The target is a bacterial coproporphyrinogen oxidase, with the sequence: MKPDAHHVKQFLLRLQDDICQTLSAVDGANFVEDSWRREAGGGGRSRVLRNGGIFEQAGVNFSHVHGDAMPASATAHRPELAGRSFEAMGVSLVVHPHNPYIPTSHANVRFFIAEKPGADPVWWFGGGFDLTPYYGFEEDAVHWHRTARDLCQPFGDDVYPRYKKWCDDYFFLKHRNEQRGIGGLFFDDLNTPDFDHCFAFMQAVGNGYTEAYLPIGRTTQSYGLGRAGA

The starting binder is a nanobody, with the sequence: EVQLVESGGGLVQAGGSLRLSCAASGSILGADNVGWYRQAPGKQRVVVASIDFVDRTYYSNSVKGRFTISRDNAKNTVYLQMNSLKPEDTAVYYCWLNIAAALDYWGQGTQVTVSS

This is the structural model for those sequences.
Amino acid sequence: MKPDAHHVKQFLLRLQDDICQTLSAVDGANFVEDSWRREAGGGGRSRVLRNGGIFEQAGVNFSHVHGDAMPASATAHRPELAGRSFEAMGVSLVVHPHNPYIPTSHANVRFFIAEKPGADPVWWFGGGFDLTPYYGFEEDAVHWHRTARDLCQPFGDDVYPRYKKWCDDYFFLKHRNEQRGIGGLFFDDLNTPDFDHCFAFMQAVGNGYTEAYLPIGRTTQSYGLGRAGA
Amino acid sequence: EVQLVESGGGLVQAGGSLRLSCAASGSILGADNVGWYRQAPGKQRVVVASIDFVDRTYYSNSVKGRFTISRDNAKNTVYLQMNSLKPEDTAVYYCWLNIAAALDYWGQGTQVTVSS
Repeated sequence: MKPDAHHVKQFLLRLQDDICQTLSAVDGANFVEDSWRREAGGGGRSRVLRNGGIFEQAGVNFSHVHGDAMPASATAHRPELAGRSFEAMGVSLVVHPHNPYIPTSHANVRFFIAEKPGADPVWWFGGGFDLTPYYGFEEDAVHWHRTARDLCQPFGDDVYPRYKKWCDDYFFLKHRNEQRGIGGLFFDDLNTPDFDHCFAFMQAVGNGYTEAYLPIGRTTQSYGLGRAGA
Repeated sequence: EVQLVESGGGLVQAGGSLRLSCAASGSILGADNVGWYRQAPGKQRVVVASIDFVDRTYYSNSVKGRFTISRDNAKNTVYLQMNSLKPEDTAVYYCWLNIAAALDYWGQGTQVTVSS
């Protein structure tokens, strides 16, 4: 199936809206939107919630950038991209609660496509999510990873183990053996078996984030106590 | 295309301070992350510090408490204040910007040398 960047953009904008609406409902505060443009091509909209009821900070950033040629630094590992026009788009988020018993979380889903006349497009999806507790609780880790496993299941039995391991390895290498959190999912360079399969997986990851995270935060806030006092 | 230009490197004695600056040719407002990496001779390039679009910061354990990252979106500039410098901090420091979670932009690097 031919890649469809327009439908990916429509999904990502809806995903940003849905996540923000869900987080605002839990927190009670609203996000502030800031639209921006990039001189080199494209733009986006950032939504940031500060000093909310539950969240000290929460942000959901939509980006859609494009250009007539790939930057040289972006093609160092992929020489087949040199000279191609490109689009890159994605949603990134961070959630940092006031209460240290509620973990910090991050998520991202993204799409990249590069083209030149007369050649097949080069495209892929990437993304994932991770959880970083200040104080660790076993039930949080079990829920987080069970939700990640369940969203992966329709895509094959090996998907969750592979992307969980990739997430563990990614944070290990990036932080040079420093502990960061309990991991989650990480995937990149996803373009097999076809566009529709890959897009469906990216959607599952994006849509799955709030199901993975919100039970953790909502349970602690509902009692107004730390995890030990629940 | 975003270009990143580092400045403020140089030679300093152990215990001293330096302030690195990174001027971006375009807006950094929409970047998911901006930050600093460093590369010592014969070593991999590794993260030193970063700041995200909600102003949350990250520091590697080797610099936490000594280095402070900041940014000025109006000036499209990222800063790294480096205090209590050690010979182990000797490296080329690279400004880094990540946008759309997919595109990494790098500066050319600035040398920091800490003598004992």

Residues are numbered sequentially along each chain, without an antibody numbering scheme. The site consists mainly of target β-strands. The binder's CDR2 loop lies over target Val48, Arg50 and Gly59 to Asn61, its CDR1 reaches Asn61 and Ser92, and its CDR3 meets a largely nonpolar patch around Val65, Phe86, Ala88 and Phe112. Every structure and binding outcome described here comes from computation rather than experiment. Each trial modifies the best design so far, called the current lead.

## Trial 1: Leu103→Phe

Binder Leu103, in CDR3, rests against target Phe86, Ala88 and Phe112. The model predicts essentially unaltered binding for Leu103→Phe, and the starting design remains the lead. The ring keeps these partners and adds target Met70 and Ala74, but binder Ile99 loses target Val65, which may offset the gain.

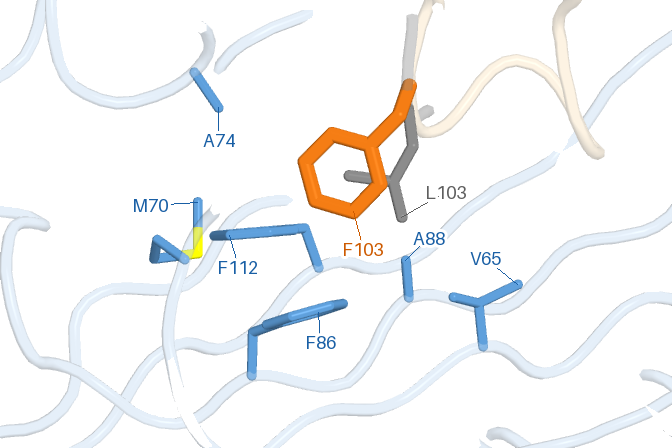
Leu103→Phe near target Met70, Ala74, Phe86, Ala88 and Phe112, with the old side chain gray, the new one orange and target residues blue. Only one of the repeated predictions is pictured each time, with dashes for its possible hydrogen bonds; the description keeps to bonds found in a majority of the models.

## Trial 2: Ile99→Leu

Binder Ile99, also in CDR3, contacts target Val65. After Ile99→Leu, the binder is predicted to bind much as before, so the lead stands. Leucine makes the same contact, as suits an isomer of similar size and hydrophobicity.

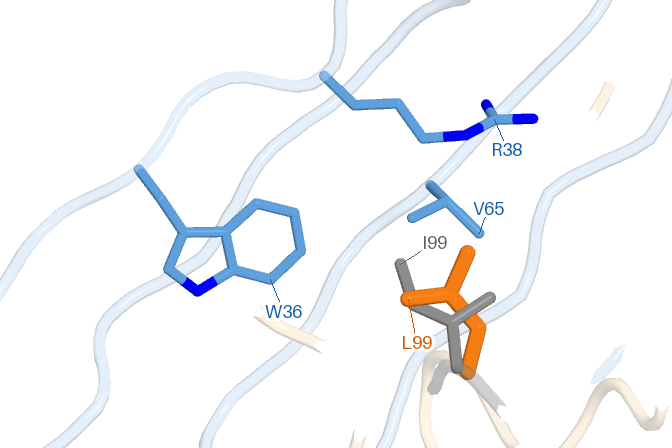
Ile99→Leu with target Trp36, Arg38 and Val65.

## Trial 3: Phe53→Tyr

In CDR2, binder Phe53 lies across target Val48, Gly59, Val60 and Asn61. The binder with Phe53→Tyr is expected to bind less avidly than the current lead and is discarded. Tyrosine hydrogen-bonds to the backbone of target residues 59 to 61 but loses the nonpolar contact with Val60. The new bonds probably fail to repay the cost of stripping water from the hydroxyl.

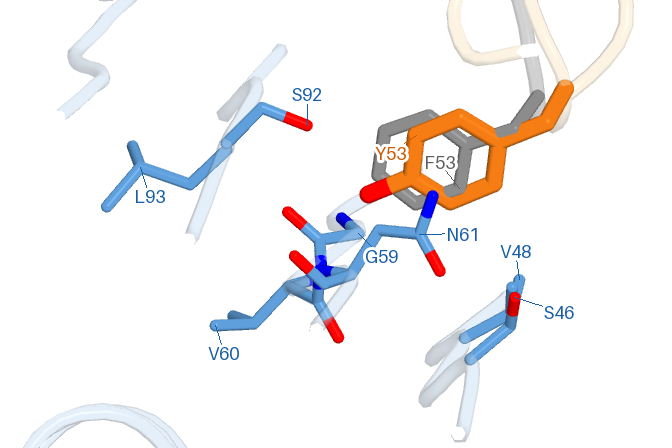
Phe53→Tyr with target Val48, Gly59, Val60 and Asn61.

## Trial 4: Asp55→Ser

Binder Asp55, in CDR2, forms a salt bridge with target Arg50. With Asp55→Ser, modelled binding ends up about level with the current lead, which is retained. Serine only grazes Arg50, and binder Phe53 loses target Val48. The bridge apparently contributes little, perhaps because water competes for both charges.

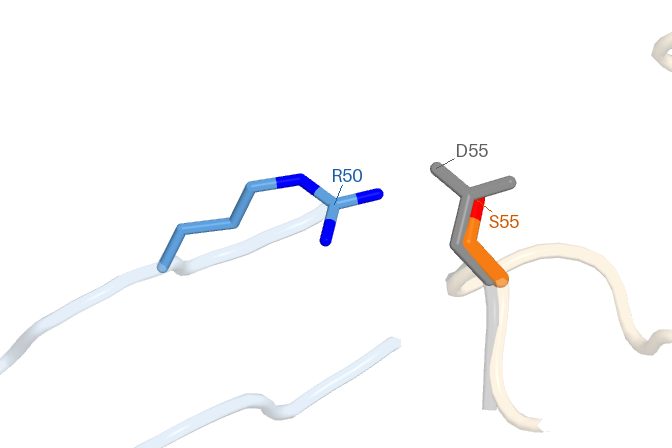
Asp55→Ser beside target Arg50.

## Trial 5: Gly30→Trp

The backbone of binder Gly30, in CDR1, hydrogen-bonds to target Asn61. For Gly30→Trp, the model indicates little change in binding, and the substitution is not kept. Tryptophan trades that bond for contact with target Trp36. Binder Arg56 also gains a salt bridge to target Glu56, while binder Tyr105 leaves target Pro71. These changes seem to cancel.

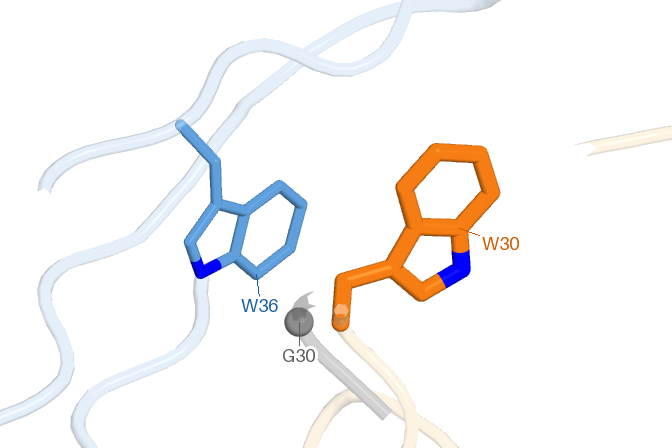
Gly30→Trp beside target Trp36.

## Trial 6: Asp52→Val

Binder Asp52, in CDR2, has only marginal contact with target Val94. After Asp52→Val, the binder is predicted to bind far more loosely, so the lead is unchanged. Valine finds no stable partner, and its neighbours rearrange. Binder Phe53 exchanges target Val48 and Val60 for Ser92 and Leu93, binder Val54 also loses Val48, and binder Asp55 gains a hydrogen bond to target Gln57. Aspartate often braces turns through hydrogen bonds, so it may be holding this loop in shape.

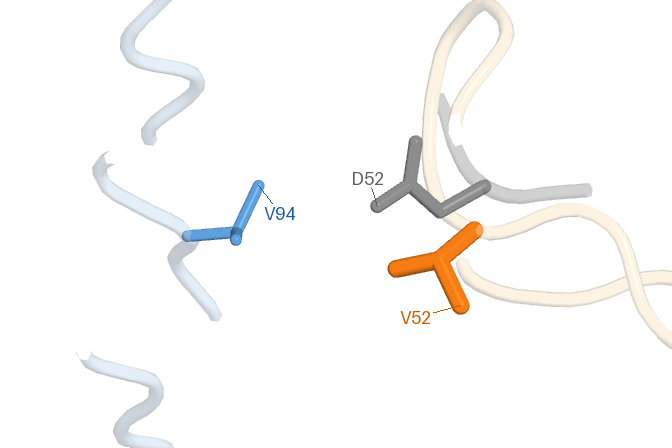
Asp52→Val near target Val94.

## Trial 7: Asp104→Ser

Binder Asp104, in CDR3, just brushes target Ser73. The binder with Asp104→Ser is expected to bind about as avidly as the current lead and does not replace it. Serine is equally peripheral, so removing the charge appears to cost little.

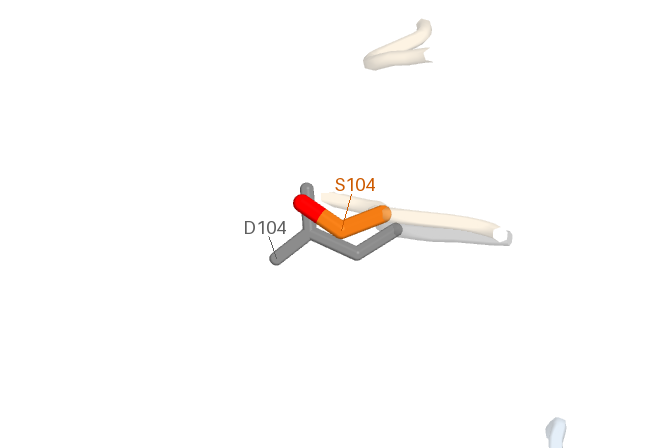
Asp104→Ser, with no target residue close enough to be drawn.

## Trial 8: Val54→Ala

Binder Val54, in CDR2, nestles among target Val48, Gln57 and Val94, and makes a backbone hydrogen bond to Arg50. Val54→Ala leaves predicted binding close to that of the current lead and is set aside. Alanine retains Val48 and the Arg50 bond and adds a backbone bond to Gln57, while binder Arg56 pairs with target Glu56. These polar gains may compensate for the reduced packing.

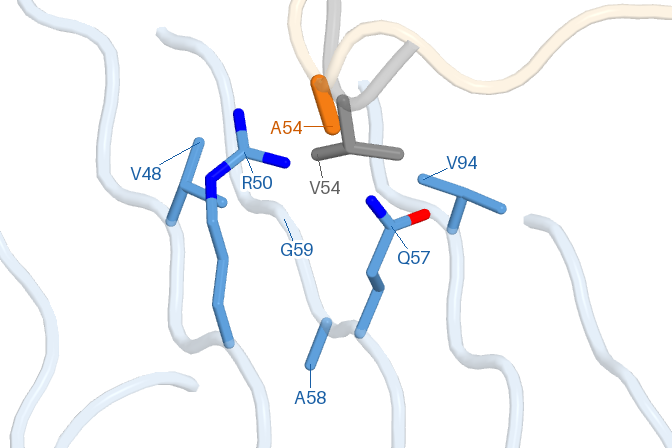
Val54→Ala with target Val48, Arg50, Gln57 and Val94.

## Trial 9: Val54→Tyr

The same binder valine, bordered by target Val48, Gln57 and Val94, now becomes tyrosine. The model predicts severely impaired binding, and valine stays. The variant cannot be placed reliably on the target, so its contacts are uncertain. Since alanine is tolerated, the likeliest explanation is that the space is too small for an aromatic ring.

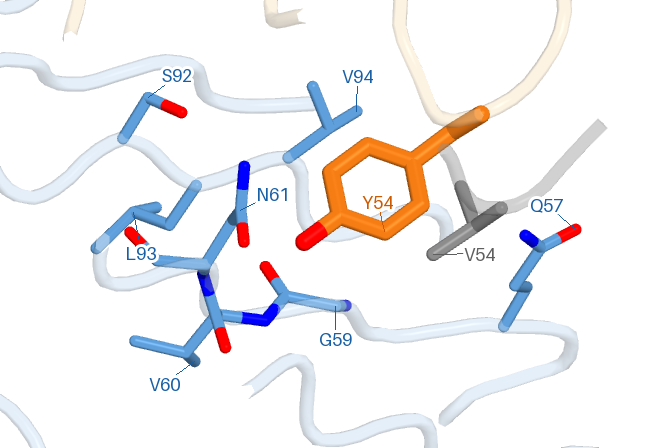
Val54→Tyr with target Gln57, Gly59, Asn61 and Val94.

## Trial 10: Tyr105→Arg

Binder Tyr105, at the end of CDR3, leans against target Pro71. After Tyr105→Arg, the binder is predicted to bind more loosely, and the substitution is dropped. Arginine still reaches Pro71 but brings a positive charge close to target Arg38. Repulsion may unsettle the loop, since binder Ala101 loses its backbone bond to target Arg110 and binder Leu103 loses target Ala88.

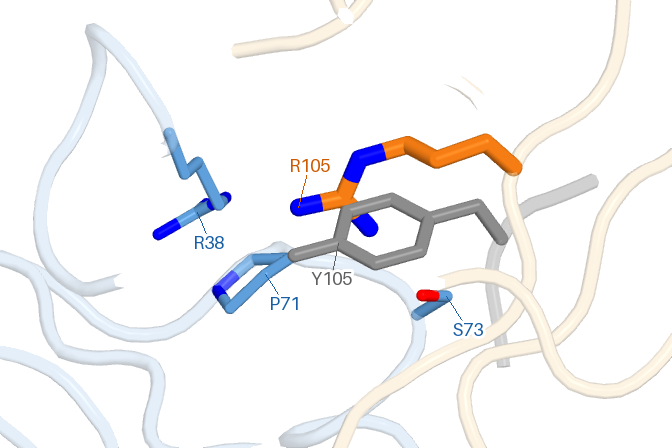
Tyr105→Arg with target Arg38, Pro71 and Ser73.

## Trial 11: Arg56→Asn

Binder Arg56, in CDR2, lies against target His96. The binder with Arg56→Asn is expected to bind about as avidly as the current lead, which remains the starting design. The shorter asparagine hydrogen-bonds to target Gln57 instead, apparently an even exchange.

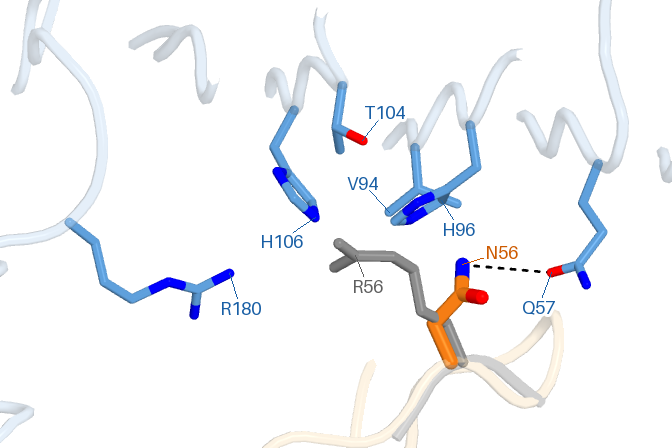
Arg56→Asn with target Gln57, Val94 and His96.

## Trial 12: Asp104→Glu

Binder Asp104, with its faint contact to target Ser73, is lengthened by one methylene. With Asp104→Glu, the design ends up a stronger predicted binder and becomes the current lead. The contacts do not explain this result. Glutamate has no persistent target partner, binder Ala100 loses target Ala88, and binder Ala101 loses its backbone bond to target Arg110.

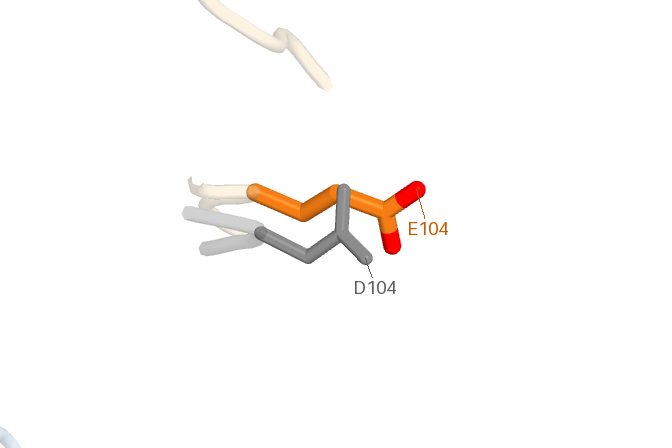
Asp104→Glu, with no target residue near enough to be shown.

## Trial 13: Ile99→Trp

In the lead carrying Glu104, binder Ile99 still touches only target Val65. For Ile99→Trp, the model predicts improved binding, and the substitution is carried forward. Tryptophan keeps Val65 and extends to target Trp36 and Arg38. Binder Ala100 regains target Ala88 as binder Leu103 gives it up, and binder Tyr105 hydrogen-bonds to Arg38. The broad indole suits both aromatic and arginine neighbours, and probably helps by covering surface that isoleucine and leucine leave open.

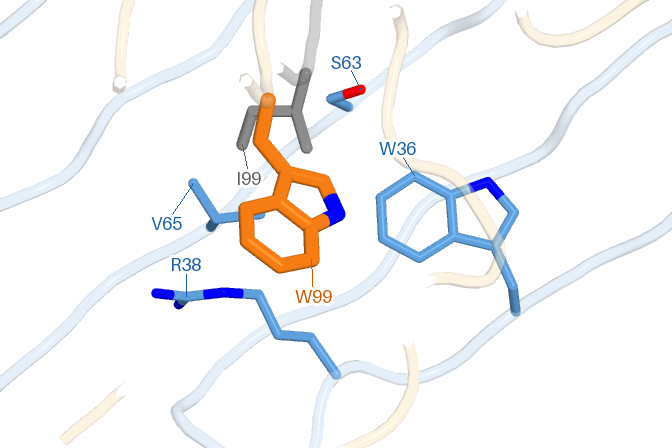
Ile99→Trp with target Trp36, Arg38, Ser63 and Val65.

## Trial 14: Leu29→Asp and Ala100→Val

Binder Leu29, in CDR1, contacts target Trp36, while binder Ala100, in CDR3, contacts target Ala88 and Met89. After Leu29→Asp and Ala100→Val together, the binder is predicted to bind more tightly, and both enter the lead. Val100 keeps alanine's partners and adds target Phe112, which binder Ala102 and Leu103 now also touch. Asp29 gives up Trp36 and approaches the like-charged target Asp34, and binder Phe53 loses target Val48. Fuller packing around Phe112 is a plausible reason for the gain, but neither substitution is tested alone, so neither can be credited.

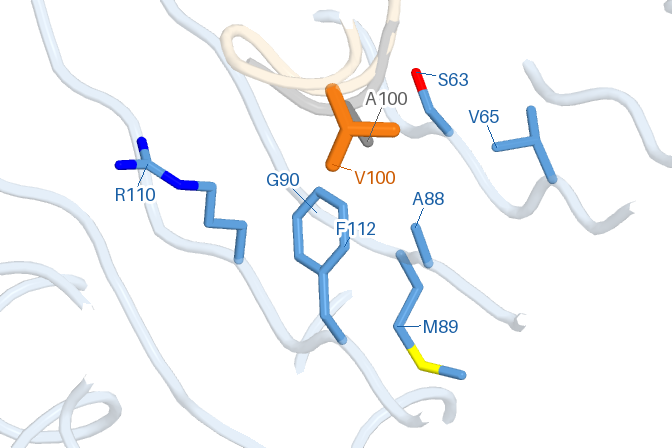
Ala100→Val with target Ala88, Met89, Arg110 and Phe112.

## Trial 15: Arg56→Lys

In the current lead, binder Arg56 forms a salt bridge with target Glu56, hydrogen-bonds to Gln57, and lies against Gln57 and His96. The binder with Arg56→Lys is expected to bind about as avidly, so arginine is retained. Lysine keeps only His96, although binder Val47 gains contacts with target Lys174 and His175, and binder Asp52 with target Val94. As with asparagine, the result suggests that arginine's particular contacts are replaceable.

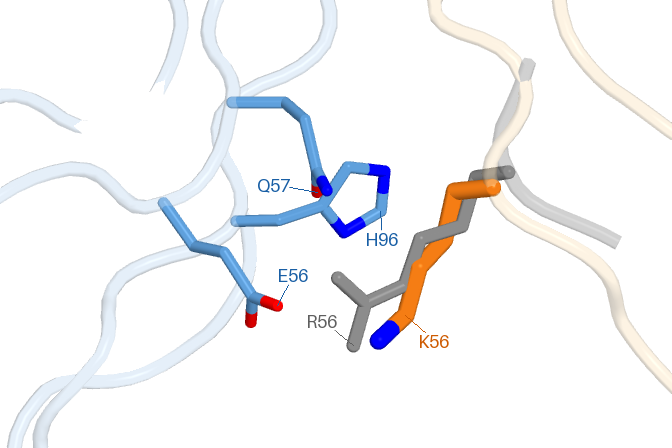
Arg56→Lys with target Glu56, Gln57 and His96.

## The final design

The best design is the lead from trial 14, which carries Leu29→Asp, Ile99→Trp, Ala100→Val and Asp104→Glu. It is predicted to bind far better than the starting nanobody, and its interface is modelled with confidence.

Its sequence is: EVQLVESGGGLVQAGGSLRLSCAASGSIDGADNVGWYRQAPGKQRVVVASIDFVDRTYYSNSVKGRFTISRDNAKNTVYLQMNSLKPEDTAVYYCWLNWVAALEYWGQGTQVTVSS

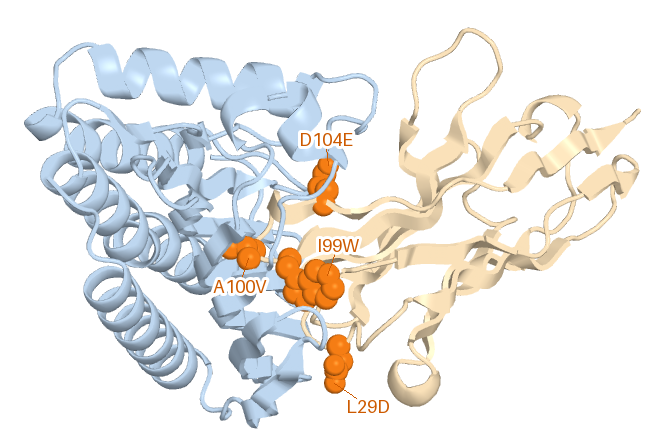
The final complex, with the target pale blue, the binder pale orange and the side chains that differ from the start as orange spheres.

## What the target wants from a binder

In CDR2, the predictions favor phenylalanine over tyrosine at binder position 53, against target Gly59 to Asn61, and a small side chain such as valine or alanine at 54. Binder Asp52 appears important despite its scant direct contact, whereas positions 55 and 56 tolerate the polar alternatives tried. In CDR1, binder Gly30 and Asp32 supply hydrogen bonds to target Asn61 in both the starting and final models.

In CDR3, the predictions favor a large aromatic residue at binder position 99, against target Trp36 and Arg38, and accept leucine or phenylalanine at 103, beside target Phe86 and Phe112. Glutamate is preferred at 104 for reasons that remain unclear, and valine at 100 is supported only together with Asp29. The changes to avoid, on these predictions, are an added hydroxyl at 53, a bulky ring at 54, valine in place of Asp52, and a positive charge at 105 near target Arg38.